Biochemist: What surface of the target does this nanobody cover?

Structural biologist: A patch of strands and adjoining loops on the DOMON domain of CBG21755, a protein from Caenorhabditis briggsae. Every structure and binding outcome here is computed rather than measured.

Biochemist: The target sequence is: EVASMSWMVKGDVLQINFEHKNLTENRWASIAFGNGPGMTNLESIIFSRDDNNVITTNTGFTPKKKKVVVDDVSYVTVRNVQLKGDLLRITVTRPLGPAGPRDFSLDQCVNWIVVPGG

The starting nanobody is: QVQLQESGGGLVQPGSSLRLSCAASGFPFPPYNIHWVRQAPGKGPEWVSIIQGPVAVTNYATSVKGRFSISRDNPSKTLYLQMNSLRPEDSAVYYCARFVLDFGGDRSKRTIAYRGQGTQVTVSS

Co-folded model of the target and the binder:
């Protein structure tokens, strides 16, 4: 399994720990969340690596597989990032309640998937 | 409209220090990642540094790591590059820049979306 995530709630904040074992240069991976059946039009947190080994985190919206619409500004905060070879370990936080341009909330049950990227 | 304006360049001797500034306007400054890029005559752009907002996570090109320090002051919408131990190979026009990420299939690509006019740094004995 190339990618995994864990999370914890602390007050009004959701902390997400994400690991990807093979995030190579100029690739991305994401965590996608949906409200309701069908898992379409997913709210996403996207992690990307450039050719200077910079890890950039974005939020966005995934209307269909491997298609990402990226928000102008991310509503998540990077707390820790470690890239060792191709192994990414990253911790981000976001509000548990509504956040970002779609007012997406995680203060209720949601389905989620890890997208190991391209 | 997004505007970035660099200043603080000049002619200095090797080993000197110089501090560049970048004044930003026309966008909410704190949440944006801002970069420094430089371009020497006859060469393509070379990435120098990034500071991610709003938590100031930084990274540097290997050629400048340990000598350059990027910082930001969000209330004044100003980005800085402190350049120490300057070398002749650091001579270039320096730009602050916002990049965009373009996701296509299995790859991502960073391209410059906005930059200023640049400020010239010349390191010469």
């Amino acid at each position: 399994e190339v990618a995994s995530m864990s999370w914890m709630v602390k007050g009004d904040v959701l902390q997400i720990n994400f690991e990807h074992k093979n995030l190579t240069e100029n690739r991305w991976a994401s965590i996608a969340f949906g409200n309701g059946p069908g898992m379409t039009n997913l709210e996403s947190i996207i992690f990307s690596r450039d050719d200077n080994n910079v890890i950039t985190t974005n939020t966005g919206f995934t209307p269909k597989k491997k298609k990402v619409v990226v928000d102008d500004v991310s509503y998540v905060t990077v707390r820790n990032v470690q890239l060792k070879g191709d192994l990414l370990r990253i911790t981000v936080t976001r509000p548990l309640g509504p956040a970002g341009p779609r007012d997406f909330s995680l203060d209720q049950c949601v389905n989620w998937i890890v997208v190991p990227g391209g | 409209q997004v505007q970035l304006q660099e200043s603080g360049g000049g002619l200095v001797q090797p080993g000197s220090s110089l501090r560049l500034s970048c004044a930003a306007s026309g966008f909410p400054f704190p949440p944006y990642n801002i970069h420094w890029v430089r371009q020497a005559p006859g060469k393509g752009p070379e990435w120098v540094s990034i500071i991610q907002g709003p938590v100031a996570v930084t990274n540097y090109a290997t050629s400048v790591k340990g000598r350059f320090s990027i910082s930001r002051d969000n209330p004044s919408k100003t980005l800085y590059l402190q350049m120490n131990s300057l070398r002749p190979e650091d001579s270039a026009v320096y730009y602050c820049a916002r990049f965009v990420l373009d996701f296509g299939g299995d790859r991502s690509k960073r391209t410059i979306a906005y930059r200023g006019q640049g400020t010239q740094v010349t390191v010469s004995s």

Numbering runs sequentially along each chain, not by an antibody scheme. Each step modifies the incumbent, the best design so far, and is compared with it. My colleague thinks leucine in place of Phe103, in CDR3, weakens binding. Is that true?

Structural biologist: No, predicted binding is far stronger, and this becomes the incumbent. The starting nanobody cannot be placed reliably on the target, whereas Leu103 settles against the target's Trp28, Ile46, Val68 and Val70. A compact, branched side chain seems to suit this hydrophobic patch.

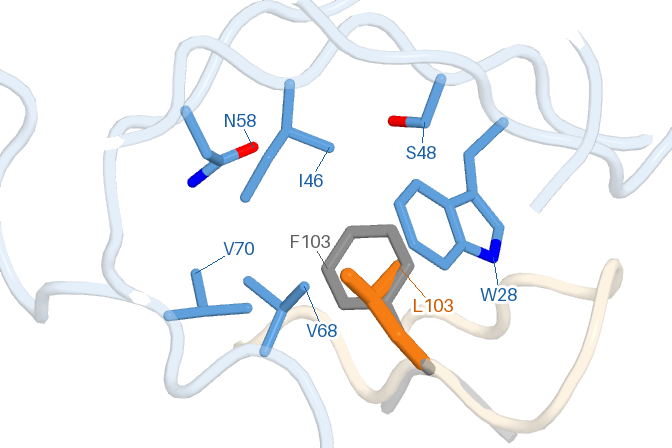
Leucine (orange) in place of Phe103 (gray), with target residues in blue, including Trp28, Ile46, Val68 and Val70. Here and below, any dashes link polar atoms that lie close in one sampled model; the description keeps to bonds found in a majority of the models.

Biochemist: Is phenylalanine in place of Arg107, also in CDR3, harmful or helpful?

Structural biologist: Harmful, by prediction. It removes a positive charge near the target's Arg27 and keeps a backbone hydrogen bond to target Trp28. But packing against Arg27 disappears, as does binder Asp106's salt bridge to it, which may outweigh any relief from repulsion.

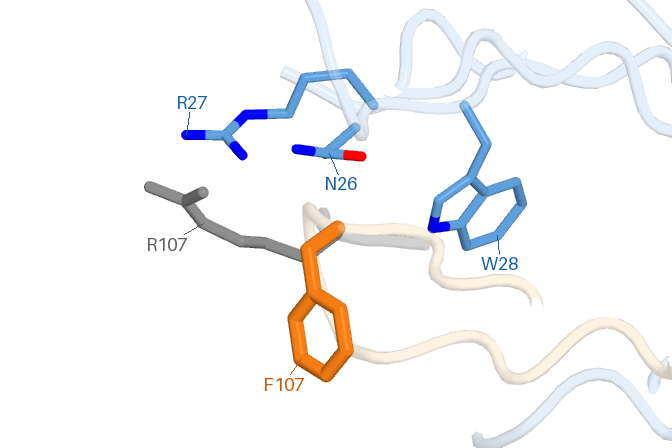
Phenylalanine in place of Arg107, beside target Asn26, Arg27 and Trp28.

Biochemist: How does alanine in place of neighbouring Ser108 change affinity?

Structural biologist: It is predicted to lower it. Both residues touch target Trp28 and pair backbones with target Asn26. Elsewhere, though, the binder's Tyr32 and Gln52 lose hydrogen bonds. The serine hydroxyl may help position the loop, but the local contacts don't establish that.

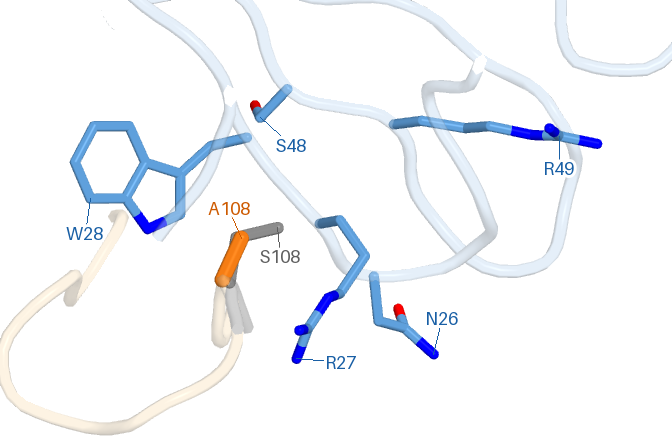
Alanine in place of Ser108, near target Asn26, Arg27 and Trp28.

Biochemist: Does threonine in place of Gly105, in the same loop, bind more poorly, as my colleague suspects?

Structural biologist: Yes, the prediction agrees. Glycine's backbone hydrogen bond to target Trp28 goes, and threonine only grazes the target's Trp28, Gly117 and Gly118. Perhaps the loop needs a backbone shape that glycine adopts more easily.

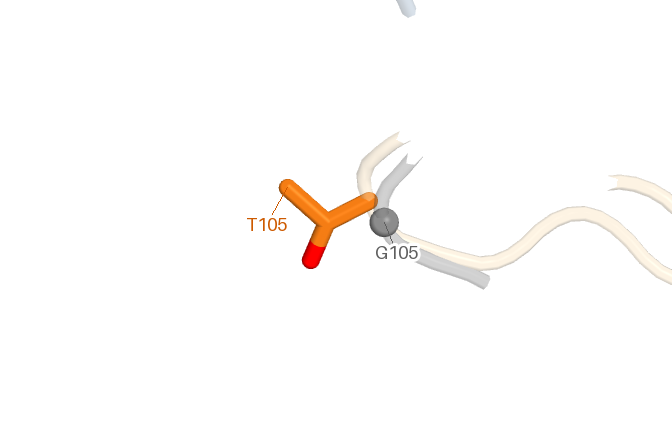
Threonine in place of Gly105, with no target residue near enough to draw.

Biochemist: Does leucine in place of Ser108 help or harm the complex?

Structural biologist: It harms the modelled complex greatly. Leucine trades contact with target Trp28 for packing against the target's Asn26, Arg27, Ser48 and Asp50, while binder Tyr32 and Arg98 lose their bonds to target Asp72. Hydrophobic bulk among these polar residues may shift the whole nanobody.

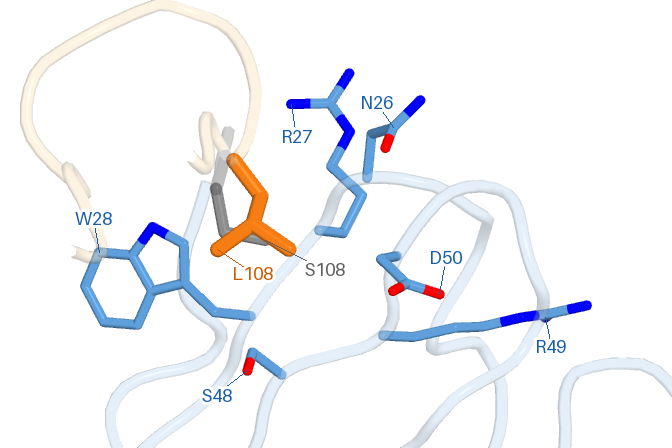
Leucine in place of Ser108, among target Asn26, Arg27, Trp28, Ser48 and Asp50.

Biochemist: What happens to affinity with serine in place of Val55, in CDR2, plus alanine in place of Ser108?

Structural biologist: Predicted affinity falls sharply. Ser55 keeps valine's contact with target Thr77 and adds Val78, but Ala108 leaves target Trp28, and binder Tyr32 loses its hold on target Asp72. Alanine alone is already unfavourable; the serine substitution has no separate test.

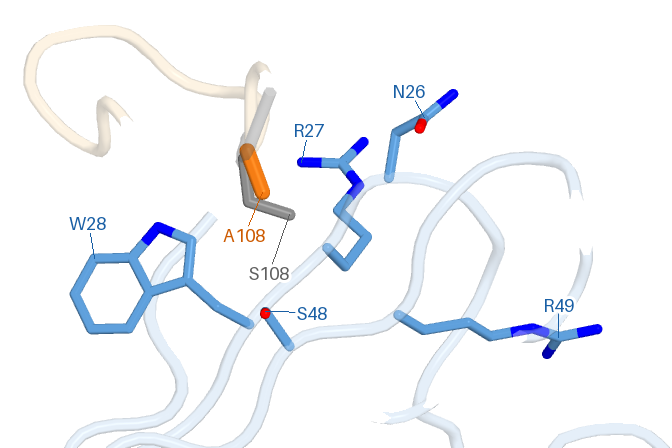
Alanine in place of Ser108, with target Asn26, Trp28 and Ser48.

Biochemist: My colleague expects weaker binding from serine in place of Val55 with tyrosine in place of Asp106, in CDR3. Do you agree?

Structural biologist: Yes, computed binding is weaker. Ser55 still touches target Thr77. Tyrosine reaches target Gly118 and makes a backbone hydrogen bond to target Arg27, but cannot replace aspartate's salt bridge there. Losing that charge pair plausibly matters, although the two substitutions can't be separated.

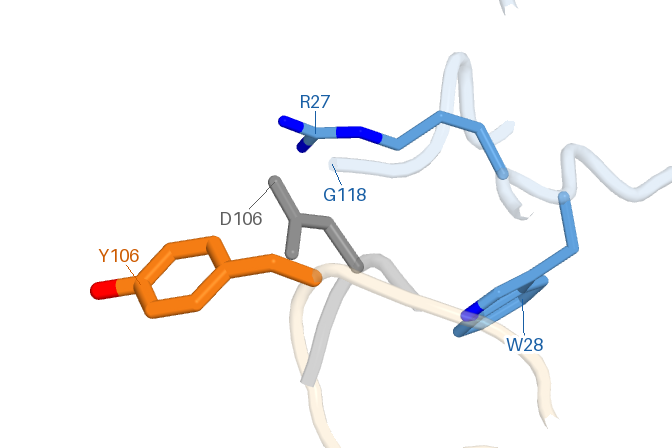
Tyrosine in place of Asp106, beside target Arg27, Trp28 and Gly118.

Biochemist: Is glutamine in place of Ser108 helpful or harmful?

Structural biologist: Harmful in the model. Glutamine gains a hydrogen bond to target Asn26 and reaches the target's Ser48, Arg49 and Asp50, but leaves Trp28. Binder Gly105 loses its hydrogen bond and Asp106 its salt bridge. Even a polar side chain seems to disturb the loop when it is this long.

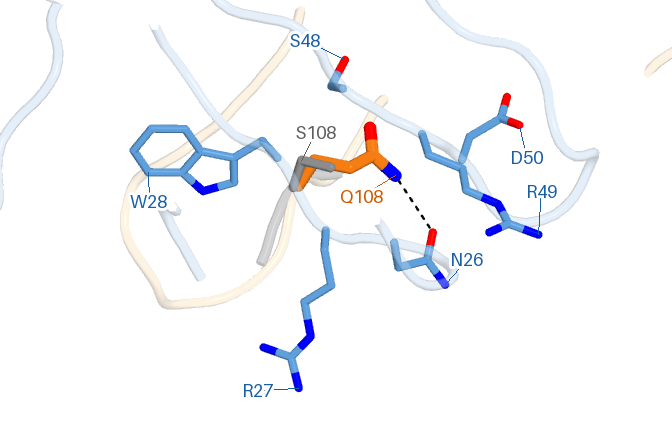
Glutamine in place of Ser108, among target Asn26, Ser48, Arg49 and Asp50.

Biochemist: How does arginine in place of Pro54, in CDR2, affect affinity?

Structural biologist: It raises predicted affinity and joins Leu103 in the incumbent. Proline hardly reaches target Thr77; arginine rests against it and donates a hydrogen bond to the backbone of target Ser74. Its length and polar tip probably suit this edge of the site.

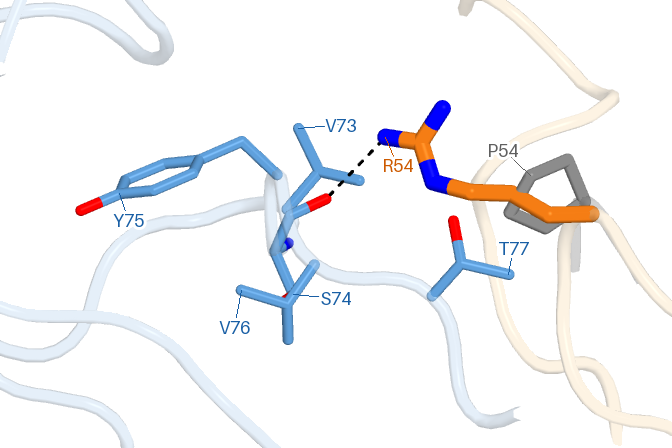
Arginine in place of Pro54, beside target Ser74, Tyr75 and Thr77.

Biochemist: Is my colleague justified in expecting poorer binding from alanine in place of Ser108 with leucine in place of Arg110, both in CDR3?

Structural biologist: Yes, the prediction is far poorer, with no dependable placement of the nanobody. In the incumbent, Arg110 forms a salt bridge with target Asp50 and hydrogen bonds to the target's Ser48, Thr56 and Val54 backbone. Leucine's side chain can make none of these. Alanine also removes the hydroxyl that, in this incumbent, bonds to the backbone of target Arg27, so both may contribute.

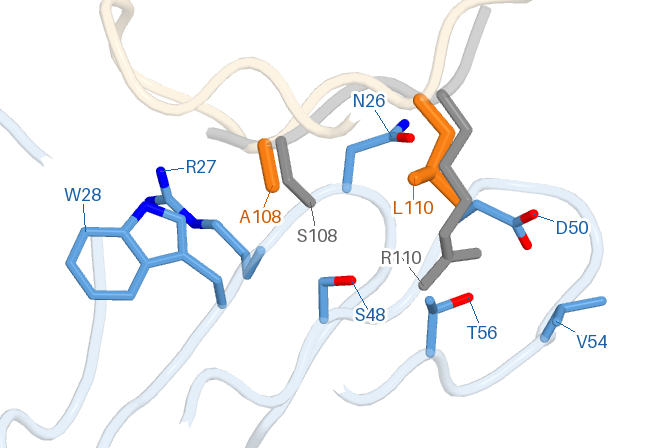
Leucine in place of Arg110 and alanine in place of Ser108, near target Arg27, Ser48, Asp50 and Thr56.

Biochemist: Does leucine in place of Phe29, in CDR1, harm or help?

Structural biologist: It is predicted to do considerable harm. Neither residue touches the target consistently, so direct contacts don't explain it. Binder Tyr32 and Arg98 both lose their bonds to target Asp72, suggesting that the ring supports the binding loops from within.

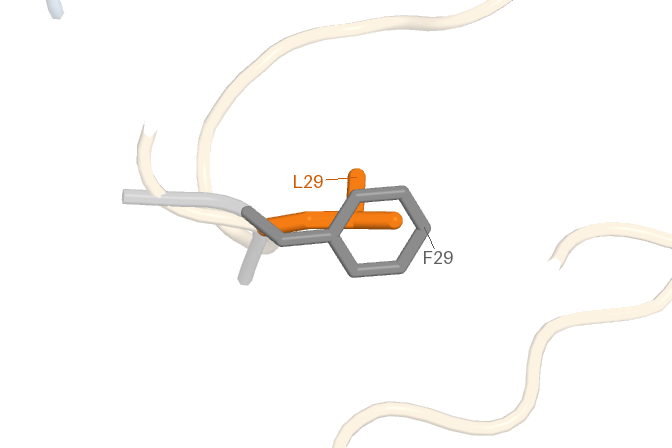
Leucine in place of Phe29, with no target residue close enough to show.

Biochemist: What does methionine in place of Leu103 do to affinity?

Structural biologist: Expected affinity drops. Methionine keeps the target's Trp28, Ile46 and Val70 as neighbours and adds a backbone hydrogen bond to target Lys67, but loses Val68. Binder Arg107 also loses contacts. The flexible, unbranched chain may fit the patch less snugly.

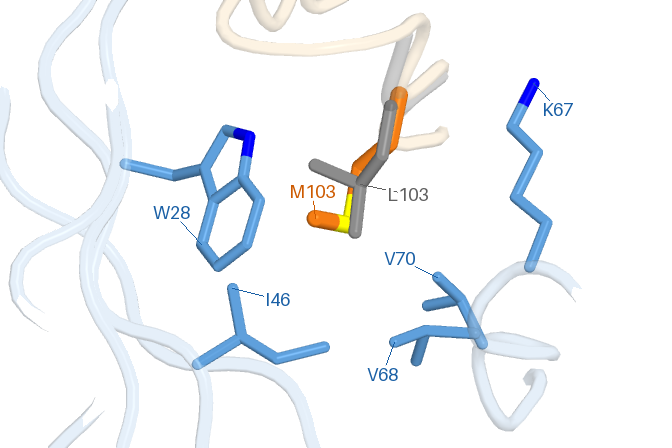
Methionine in place of Leu103, with target Trp28, Ile46, Lys67, Val68 and Val70.

Biochemist: My colleague thinks leucine in place of Val57, in CDR2, with tyrosine in place of Gly104, in CDR3, binds more poorly. Your opinion?

Structural biologist: No, it is predicted to bind more strongly, and both enter the incumbent. Leucine lies against target Val78, which the shorter valine only brushes. Position 104 has no lasting target contact either way. Extra hydrophobic packing is plausible, but this step cannot credit either substitution alone.

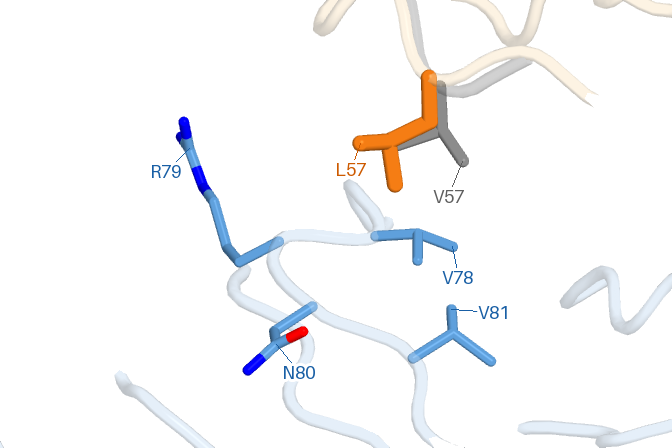
Leucine in place of Val57, beside target Val78, Arg79, Asn80 and Val81.

Biochemist: Is tyrosine in place of Arg54, together with alanine in place of Ser108, helpful or harmful?

Structural biologist: Harmful, as computed. Tyrosine still touches target Thr77 but loses arginine's hydrogen bond to Ser74 and its packing against Tyr75. Ala108 keeps serine's contacts, yet is unfavourable by itself in an earlier step, so tyrosine's share is uncertain.

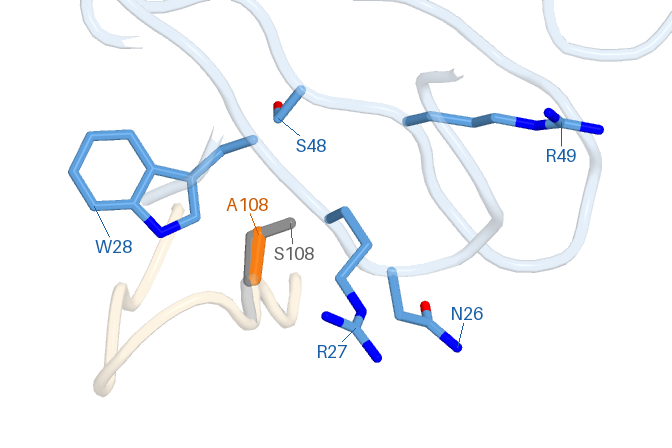
Alanine in place of Ser108, alongside target Asn26, Arg27 and Trp28.

Biochemist: How does affinity respond to tryptophan in place of Leu103 with serine in place of Arg110?

Structural biologist: Modelled affinity falls steeply, and no reliable binding arrangement emerges. Tryptophan may be too large for leucine's spot against target Trp28 and Val70, while serine lacks arginine's reach and charge for target Asp50. Either could be responsible.

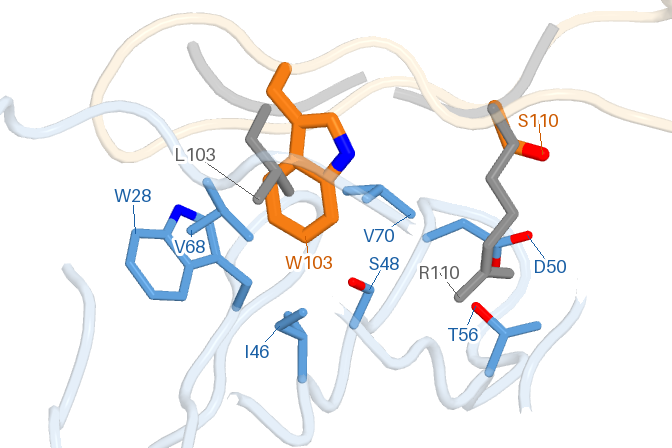
Tryptophan in place of Leu103 and serine in place of Arg110, near target Trp28, Asp50, Thr56 and Val70.

Biochemist: Would phenylalanine in place of Leu103 with isoleucine in place of Ser108 weaken binding, as my colleague believes?

Structural biologist: Yes, predicted binding is weaker. Phenylalanine keeps the target's Trp28 and Val70 and adds Ile46; isoleucine adds packing against target Asn26, Ser48 and Asp50. However, binder Arg54 loses its hydrogen bond and Arg98 its salt bridge. So phenylalanine can fit here, but the pair's bulk may displace other anchors.

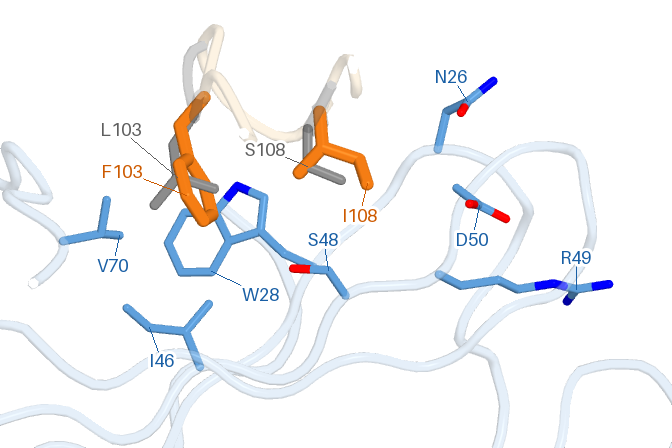
Isoleucine in place of Ser108 and phenylalanine in place of Leu103, near target Asn26, Trp28, Ile46, Asp50 and Val70.

Biochemist: Which design is best overall?

Structural biologist: The one carrying Arg54, Leu57, Leu103 and Tyr104. Its predicted binding is far better than the start's, and its interface is modelled with confidence.

Its sequence is: QVQLQESGGGLVQPGSSLRLSCAASGFPFPPYNIHWVRQAPGKGPEWVSIIQGRVALTNYATSVKGRFSISRDNPSKTLYLQMNSLRPEDSAVYYCARFVLDLYGDRSKRTIAYRGQGTQVTVSS

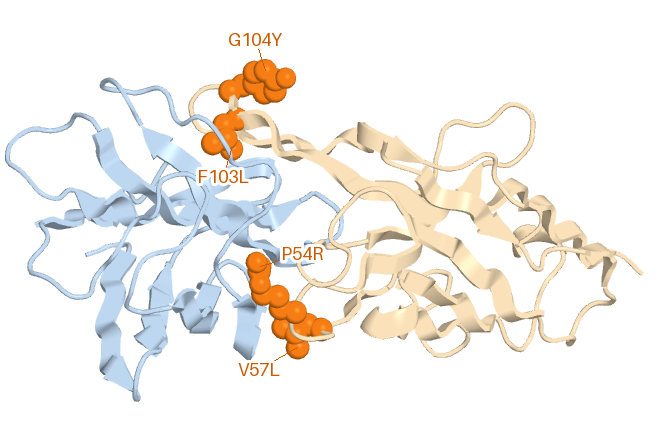
The whole final complex, with the target pale blue, the binder pale orange and side chains that differ from the start as orange spheres.

Biochemist: So what does this target want from a binder?

Structural biologist: In CDR3, the predictions favor leucine at 103 against the target's Trp28 and Val70, glycine at 105, and Asp106 and Arg107 beside target Arg27. They prefer small, polar serine at 108. Arg110 carries a polar network around target Asp50, though it is only ever replaced alongside another substitution.

In CDR2, they favor a long hydrogen-bond donor at 54, reaching target Ser74, and leucine at 57 against target Val78, supported only in combination with binder Tyr104. The binder's Tyr32 and Arg98 hold target Asp72, perhaps helped by Phe29 within the nanobody.

They argue against enlarging or trimming Ser108, removing the Phe29 ring, and giving up salt bridges. Extra local contacts appear to be a poor bargain when anchors elsewhere come loose.